Shaping a minibinder for a RelE/StbE toxin

The target is an mRNA interferase toxin of the RelE/StbE family, part of a type II toxin-antitoxin system in Cyanophyceae. Its sequence, which may be one domain of the protein, is: MSYEIGFKPSALKEIRKLDEFTRQGIISEIELLADNPRPDGCKKLKGESNLYRIRVLGNYRVVYEIQDRKLIVTVVKVGHRRDVYR

The site is a mostly helical surface in the target's N-terminal half, where hydrophobic side chains lie among charged ones. An 87-residue minibinder meets it with its second and third helices and the loop between them. The starting binder is: DENVDLAKEIIEVLKQNDSLESRRALRAVKIKLPLLTVEGVTPEQAKSVMRSVKRLLENHVKTVDDEEYVRKLREKIVEIEELLASQ

The predicted pose of the binder on its target:
């Protein structure tokens, strides 16, 4: 059973600003979340939200929320590892 | 918006084949569609997205053996090329 992928508007703006190569790599990894929202290497972020983070292309991070009951993954933030820690 | 209209037409063509490869291509184009409409998107950024859709379709046609479906996808590839050349 596959998850639907959505984006917060701010995450779309972050993705839009990336060069084509980086954007393609990030989108490809996000596509895989539809089939497995908790891949090896994902990290559940501390706090009350059901937020997870994956690493893409070494230096980039994708933060997303999982709603298992609705089968929805929502991409919340995309950025270079320096920016995402802030 | 010509990019959005064409992407939606491509989505409708991709629905016409029920293979795993076509479902994956459909999902990939659907995920890219919001990038054509996000606030502040520039023509150059929209062109970049459409180039990635074109490459996706070019790879996809190699994975399926449905002659009419492949023909429709190749027509969309040409439409993307024409759209990119006109911008």
């Amino acid at each position: 059973m596959s998850y639907e992928i959505g984006f917060k508007p701010s995450a779309l703006k972050e993705i839009r600003k990336l060069d084509e190569f980086t954007r393609q790599g990030i989108i490809s990894e996000i596509e895989l979340l539809a089939d497995n929202p908790r891949p090896d290497g994902c990290k559940k972020l501390k706090g009350e939200s059901n937020l997870y983070r994956i690493r893409v292309l070494g230096n980039y991070r994708v933060v997303y929320e999982i709603q298992d009951r609705k089968l929805i993954v929502t991409v919340v933030k995309v950025g270079h590892r320096r920016d995402v820690y802030r | 918006d010509e990019n959005v209209d064409l992407a939606k037409e491509i989505i409708e063509v991709l629905k016409q084949n029920d293979s795993l490869e076509s479902r994956r291509a459909l999902r990939a184009v659907k995920i890219k569609l919001p990038l054509l409409t996000v606030e502040g998107v520039t023509p150059e950024q929209a062109k970049s997205v459409m180039r990635s859709v074109k490459r996706l379709l070019e790879n996809h046609v190699k994975t399926v053996d449905d002659e009419e479906y492949v023909r429709k996808l190749r027509e969309k590839i040409v439409e993307i090329e024409e759209l990119l050349a006109s911008q």

Every structure and outcome here is computed, not measured. All substitutions are in the binder, and each mutant is compared with the reference, the best design so far.

What happens to binding when A28K and V49I go in together? Predicted binding increases. In helix 2, the binder's A28 only grazes target E31, while the longer lysine lies against it, bringing positive charge near an acid. Position 49, in helix 3, has no steady contact with either side chain, and binder R51 loses its salt bridge to target E20. The lysine is a plausible contributor, but the pair shares the credit. This mutant becomes the reference.

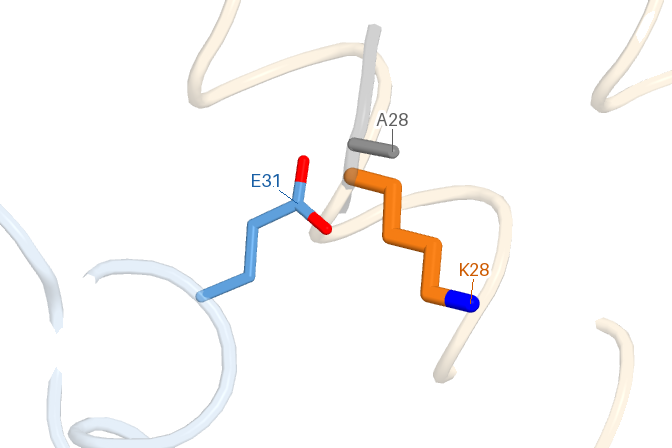
A28K beside target E31, with the old side chain in gray, the new one in orange and the target's residues in blue. The close-ups each come from a single predicted structure, whose polar contacts are dashed; the discussion ignores those that don't recur across predictions.

Does the R27E mutant hold onto the target as well as the reference? No, it is predicted to hold far less well, and no reliable bound arrangement emerges. The binder's R27, in helix 2, rests against target A34 and forms a salt bridge with D35. Glutamate would put a negative charge beside that acid, probably turning attraction into repulsion.

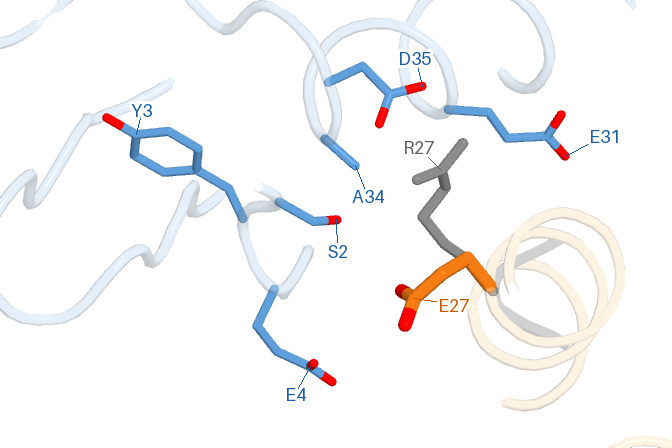
R27E overlaid on the reference pose, near target E31, A34 and D35.

Does K28L with I31S help, hurt or make no difference? It hurts predicted binding badly, leaving the binder's placement uncertain. In the reference, binder K28 touches target E31, and binder I31 nestles against target I5, F7 and E31. Leucine removes a charge, and serine is too small and polar to cover that hydrophobic patch. Either could contribute.

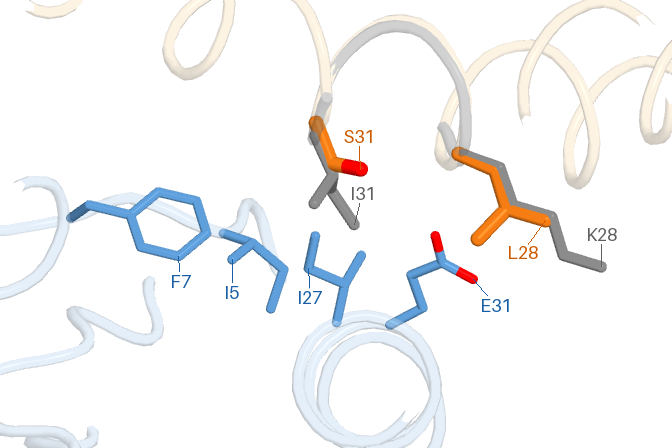
K28L and I31S overlaid on the reference pose, near target I5, F7, I27 and E31.

How does binding respond to K28R with L35I? Predicted binding stays put. Arginine keeps the lysine's charge and its contact with target E31. Farther along helix 2, isoleucine still reaches target I15 and I27 but drops the leucine's contact with L12. Binder R27 gains contact with target E31, while binder E39 loses its packing against target K13. This conservative pair is tolerated but not kept.

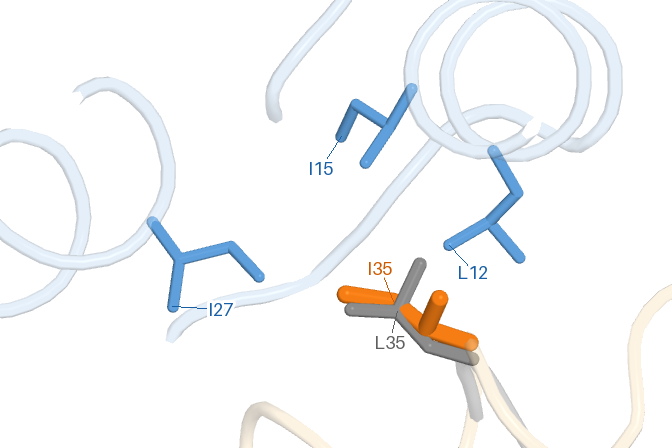
L35I among target L12, I15 and I27.

Does the I31E mutant keep its grip? No, the predicted grip is far weaker, with no convincing bound structure. This time binder position 31 changes alone. A carboxylate would sit against the target's hydrophobic I5 and F7 and beside its acidic E31, which suggests that this spot needs a nonpolar side chain.

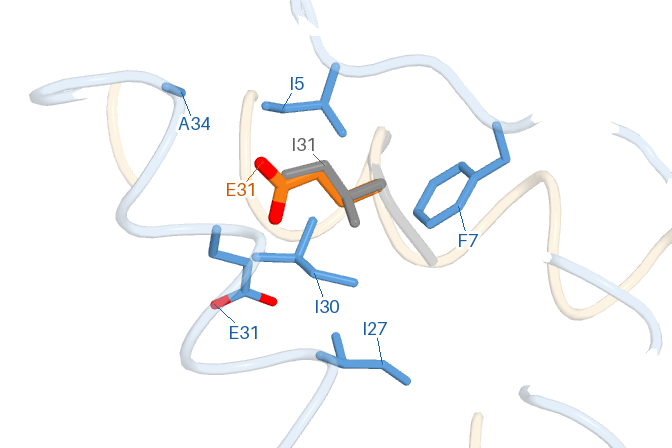
I31E overlaid on the reference pose, near target I5, F7, I30 and E31.

Is K32R helpful, harmful or neutral? It helps predicted binding a great deal. At this helix 2 position, lysine and arginine both form a salt bridge with target E31, so the contacts do not explain the gain. Arginine's broader, flat end may suit the surface better. K32R joins the reference.

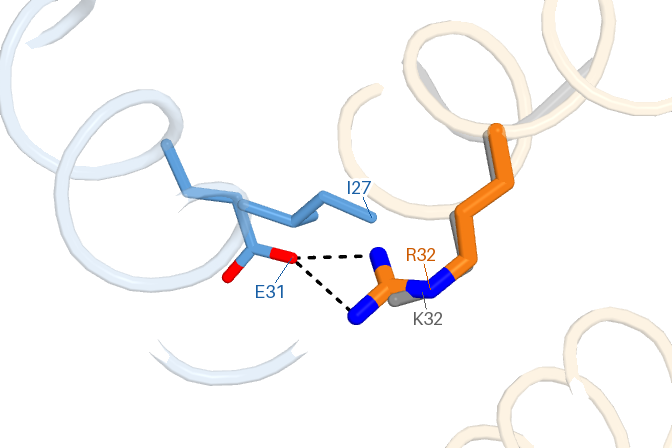
K32R beside target I27 and E31.

What do R27Q and L35K together do to binding? Predicted binding falls sharply, and the complex cannot be modelled with confidence. The binder's R27 hydrogen bonds to target S2, touches A34 and pairs with D35, a salt bridge that neutral glutamine cannot make. Binder L35 sits among target L12, I15 and I27, an oily setting for a lysine. Both changes look costly, and their effects cannot be separated.

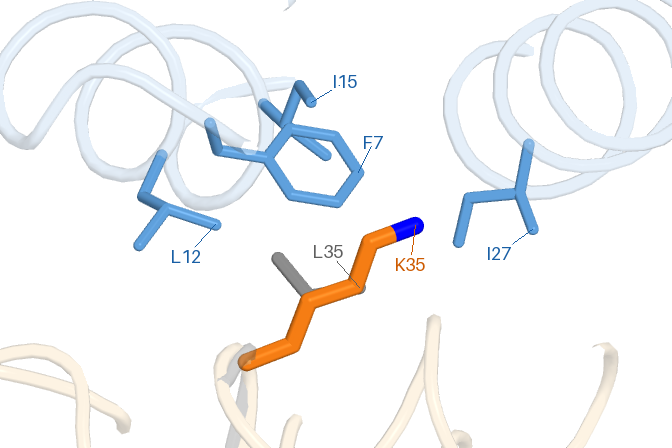
L35K overlaid on the reference pose, near target F7, L12, I15 and I27.

Does a mutant carrying R27Y and P34I hold on as well? No, it is expected to hold far less well, with no dependable placement. Tyrosine cannot replace the binder arginine's salt bridge to target D35. Isoleucine replaces a proline that touches target L12 and may also shape helix 2. Either substitution could be responsible.

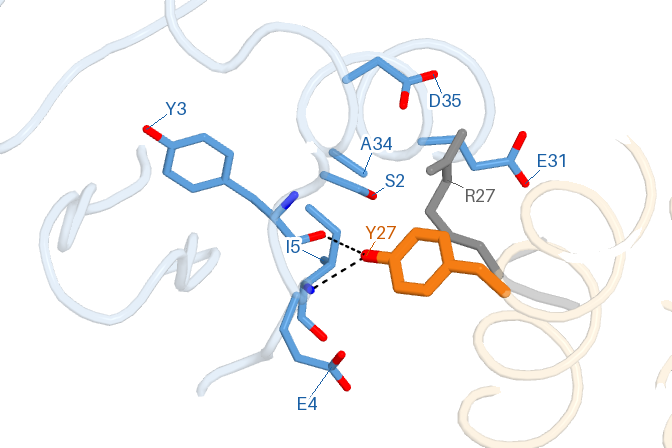
R27Y near target S2, E31, A34 and D35.

How does R32Y rate? It helps, with a large predicted gain. The binder gives up this position's salt bridge to target E31, and the tyrosine lies against target I27 instead. Binder R24 and R27 now contact target E31, with R27 forming a salt bridge to it. Some packing is lost, between binder I31 and target I5, binder L35 and target I27, and binder V38 and target R16. The ring probably pays by covering hydrophobic surface while a neighbor takes over the acid. Y32 is carried forward.

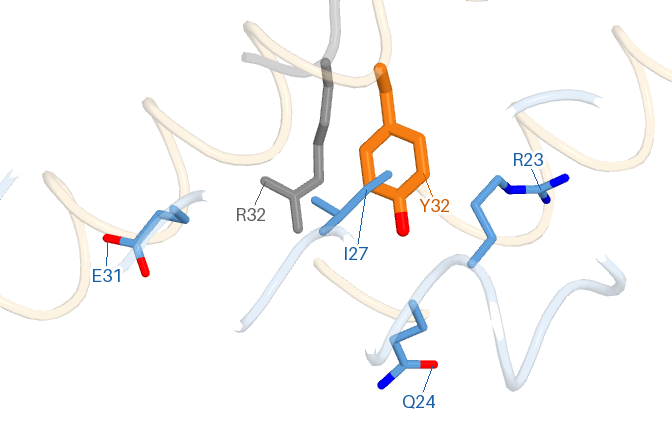
R32Y near target R23, Q24, I27 and E31.

What happens to binding with I80V? Predicted binding is about the same. This position is in the binder's fourth helix, and neither side chain makes steady contact with the target, so trimming it probably leaves the interface alone. The reference keeps I80.

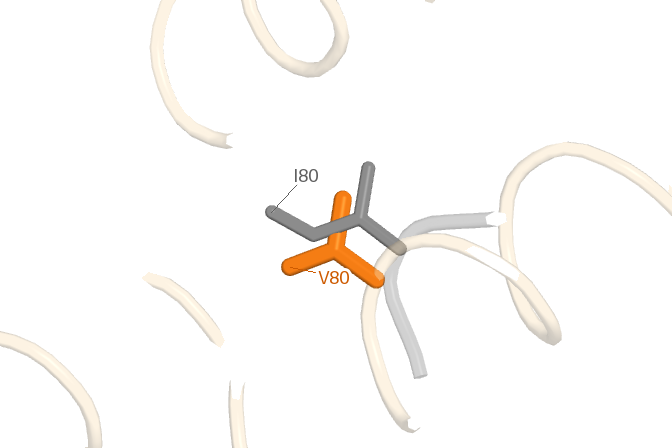
I80V, with no target residue close enough to be drawn.

Does the K28W mutant hold on as well as the reference? No, it holds less well in the prediction. Binder K28 by now touches target I27, S28 and E31, and tryptophan keeps these and adds Q24. Binder R27 gains a hydrogen bond to the backbone of target E31, but binder R24 loses that residue, binder I31 loses target I30, and binder L35 loses its backbone hydrogen bond to target R16. The bulky, uncharged ring may unsettle its neighbors.

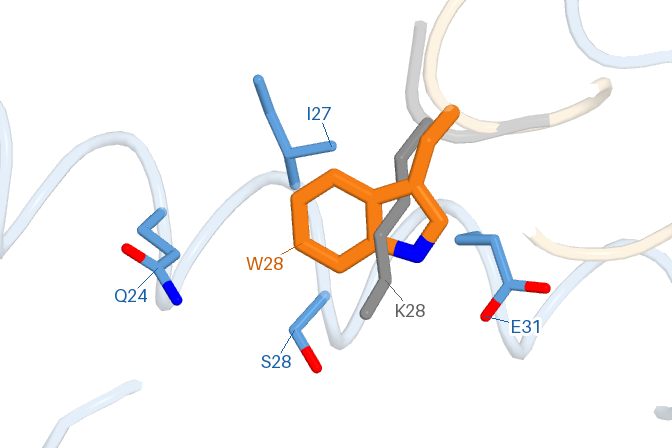
K28W against target Q24, I27, S28 and E31.

Does E39K help, hurt or leave things as they are? It is predicted to be neutral. This binder loop residue hydrogen bonds to target R16 through its backbone, both before and after. That bond does not rely on the side chain, which likely explains why reversing the charge matters so little. E39 stays.

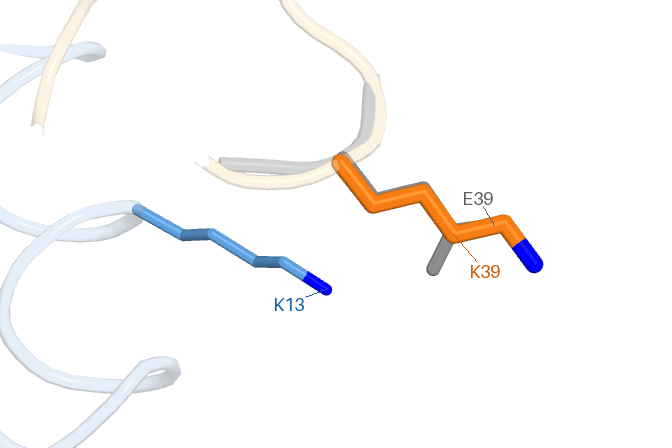
E39K near target K13.

Where does binding go with Y32K and L35M? Predicted binding drops steeply. Lysine loses the tyrosine's contact with target I27 and finds no steady partner. Methionine reaches target I27 but gives up the leucine's contacts with L12 and I15 and its backbone bond to R16. Binder R24 and R27 also let go of target E31. Binder I31 regains target I5, and binder Q45 bonds to the backbone of target R16, but these evidently do not compensate. The blame cannot be pinned on either substitution alone.

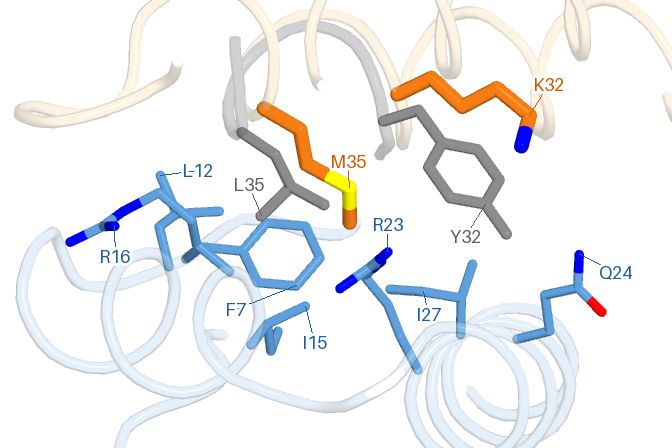
Y32K and L35M near target L12, I15, R16 and I27.

Does the R27K mutant hold on just as well? No, its predicted hold is far weaker. Lysine keeps the salt bridge to target D35 and still touches E31, but loses the salt bridge to E31 and the contact with A34. Binder L35's backbone bond to target R16 also goes. Positive charge alone seems insufficient, perhaps because arginine's wide guanidinium group can span the neighboring acids.

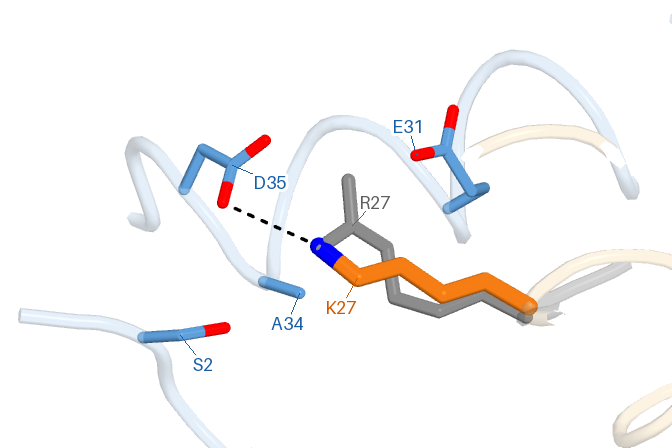
R27K near target S2, E31, A34 and D35.

Is Y32A a help, a hindrance or neither? It hurts predicted binding. Alanine cannot reach target I27, and binder I31 next door loses target I30 and E31. Binder L35 trades its backbone bond to target R16 for a packing contact. The result supports the idea that the ring fills useful space.

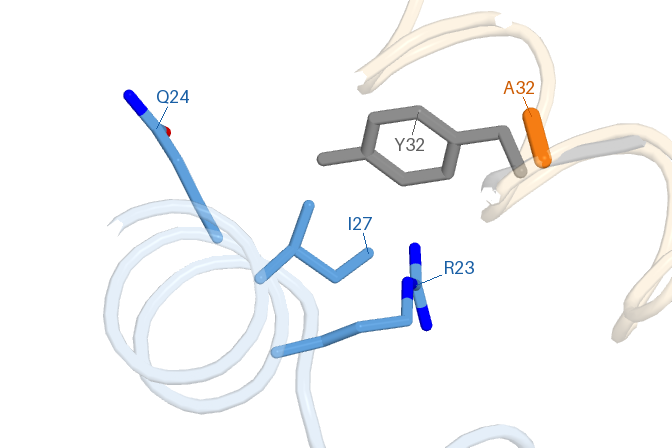
Y32A near target R23, Q24 and I27.

What does S48N do to binding? Predicted binding decreases. In helix 3, the binder's serine fits against target E20 and hydrogen bonds to both E20 and R23, whereas asparagine only brushes R23. Binder I49 shifts from target R16 to R23, and binder V38 from target P9 to R16. Asparagine is polar too, but is probably too large for the same geometry.

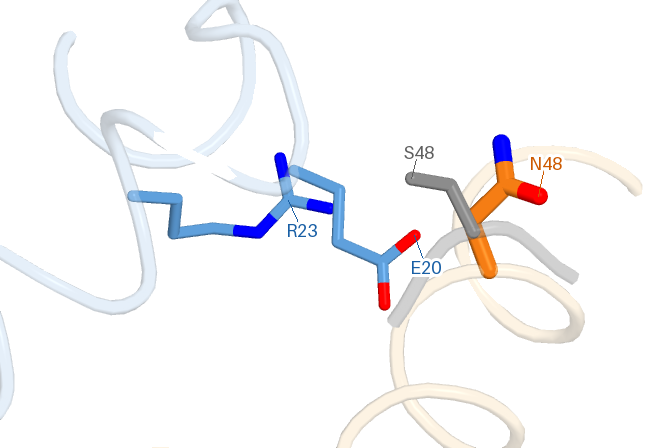
S48N beside target E20 and R23.

Does the I49T mutant hold on as well as the reference? No, it is predicted to hold less well. Binder I49 has come to rest against target R16, and threonine gives that up for a glancing contact with R23. Binder L35 and V38 move against target R16, but L35's backbone bond to it is lost, as are binder contacts with target P9 and I30. Isoleucine's larger nonpolar surface probably suits the arginine's hydrocarbon stem better.

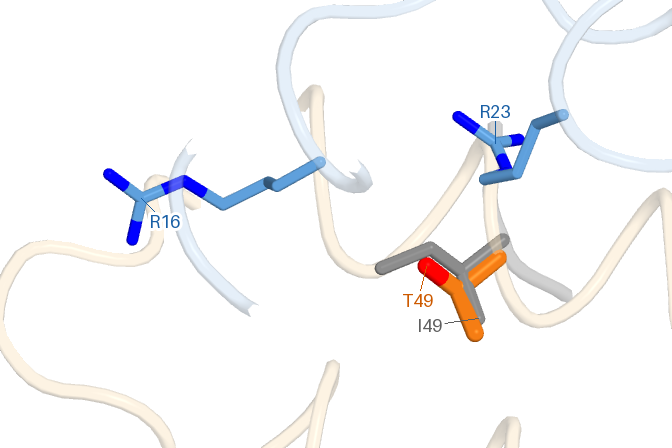
I49T near target R16 and R23.

The best design overall is the one reached with R32Y. It differs from the start by A28K, K32Y and V49I, has a confidently modelled interface, and is predicted to bind far better: DENVDLAKEIIEVLKQNDSLESRRALRKVKIYLPLLTVEGVTPEQAKSIMRSVKRLLENHVKTVDDEEYVRKLREKIVEIEELLASQ

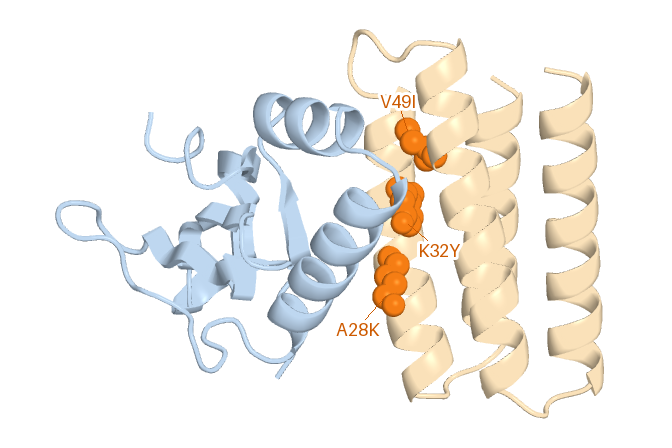
The whole final complex, with the target in pale blue, the binder in pale orange and the side chains that differ from the start as orange spheres.

For this target, the predictions favor a hydrophobic center with well-fitted polar residues around it. On binder helix 2, they favor arginine at 27 to engage target E31 and D35, isoleucine at 31 over target F7, I27 and I30, and tyrosine at 32 against target I27. Leucine at 35 covers target L12 and I15, and lysine suits 28 beside target E31. Isoleucine and arginine are tolerated at those respective positions as a pair.

On binder helix 3, the predictions favor a small serine at 48 for target E20 and R23, and isoleucine at 49 against target R16. Binder V38, Q45, R51 and R55 also contact the target, though no mutant tests them, while positions 39 and 80 accept the changes tried. The computed results argue against replacing binder R27, even with lysine, putting charge at 31, shrinking 32, adding a bulky ring at 28, enlarging 48, or making 49 smaller and polar.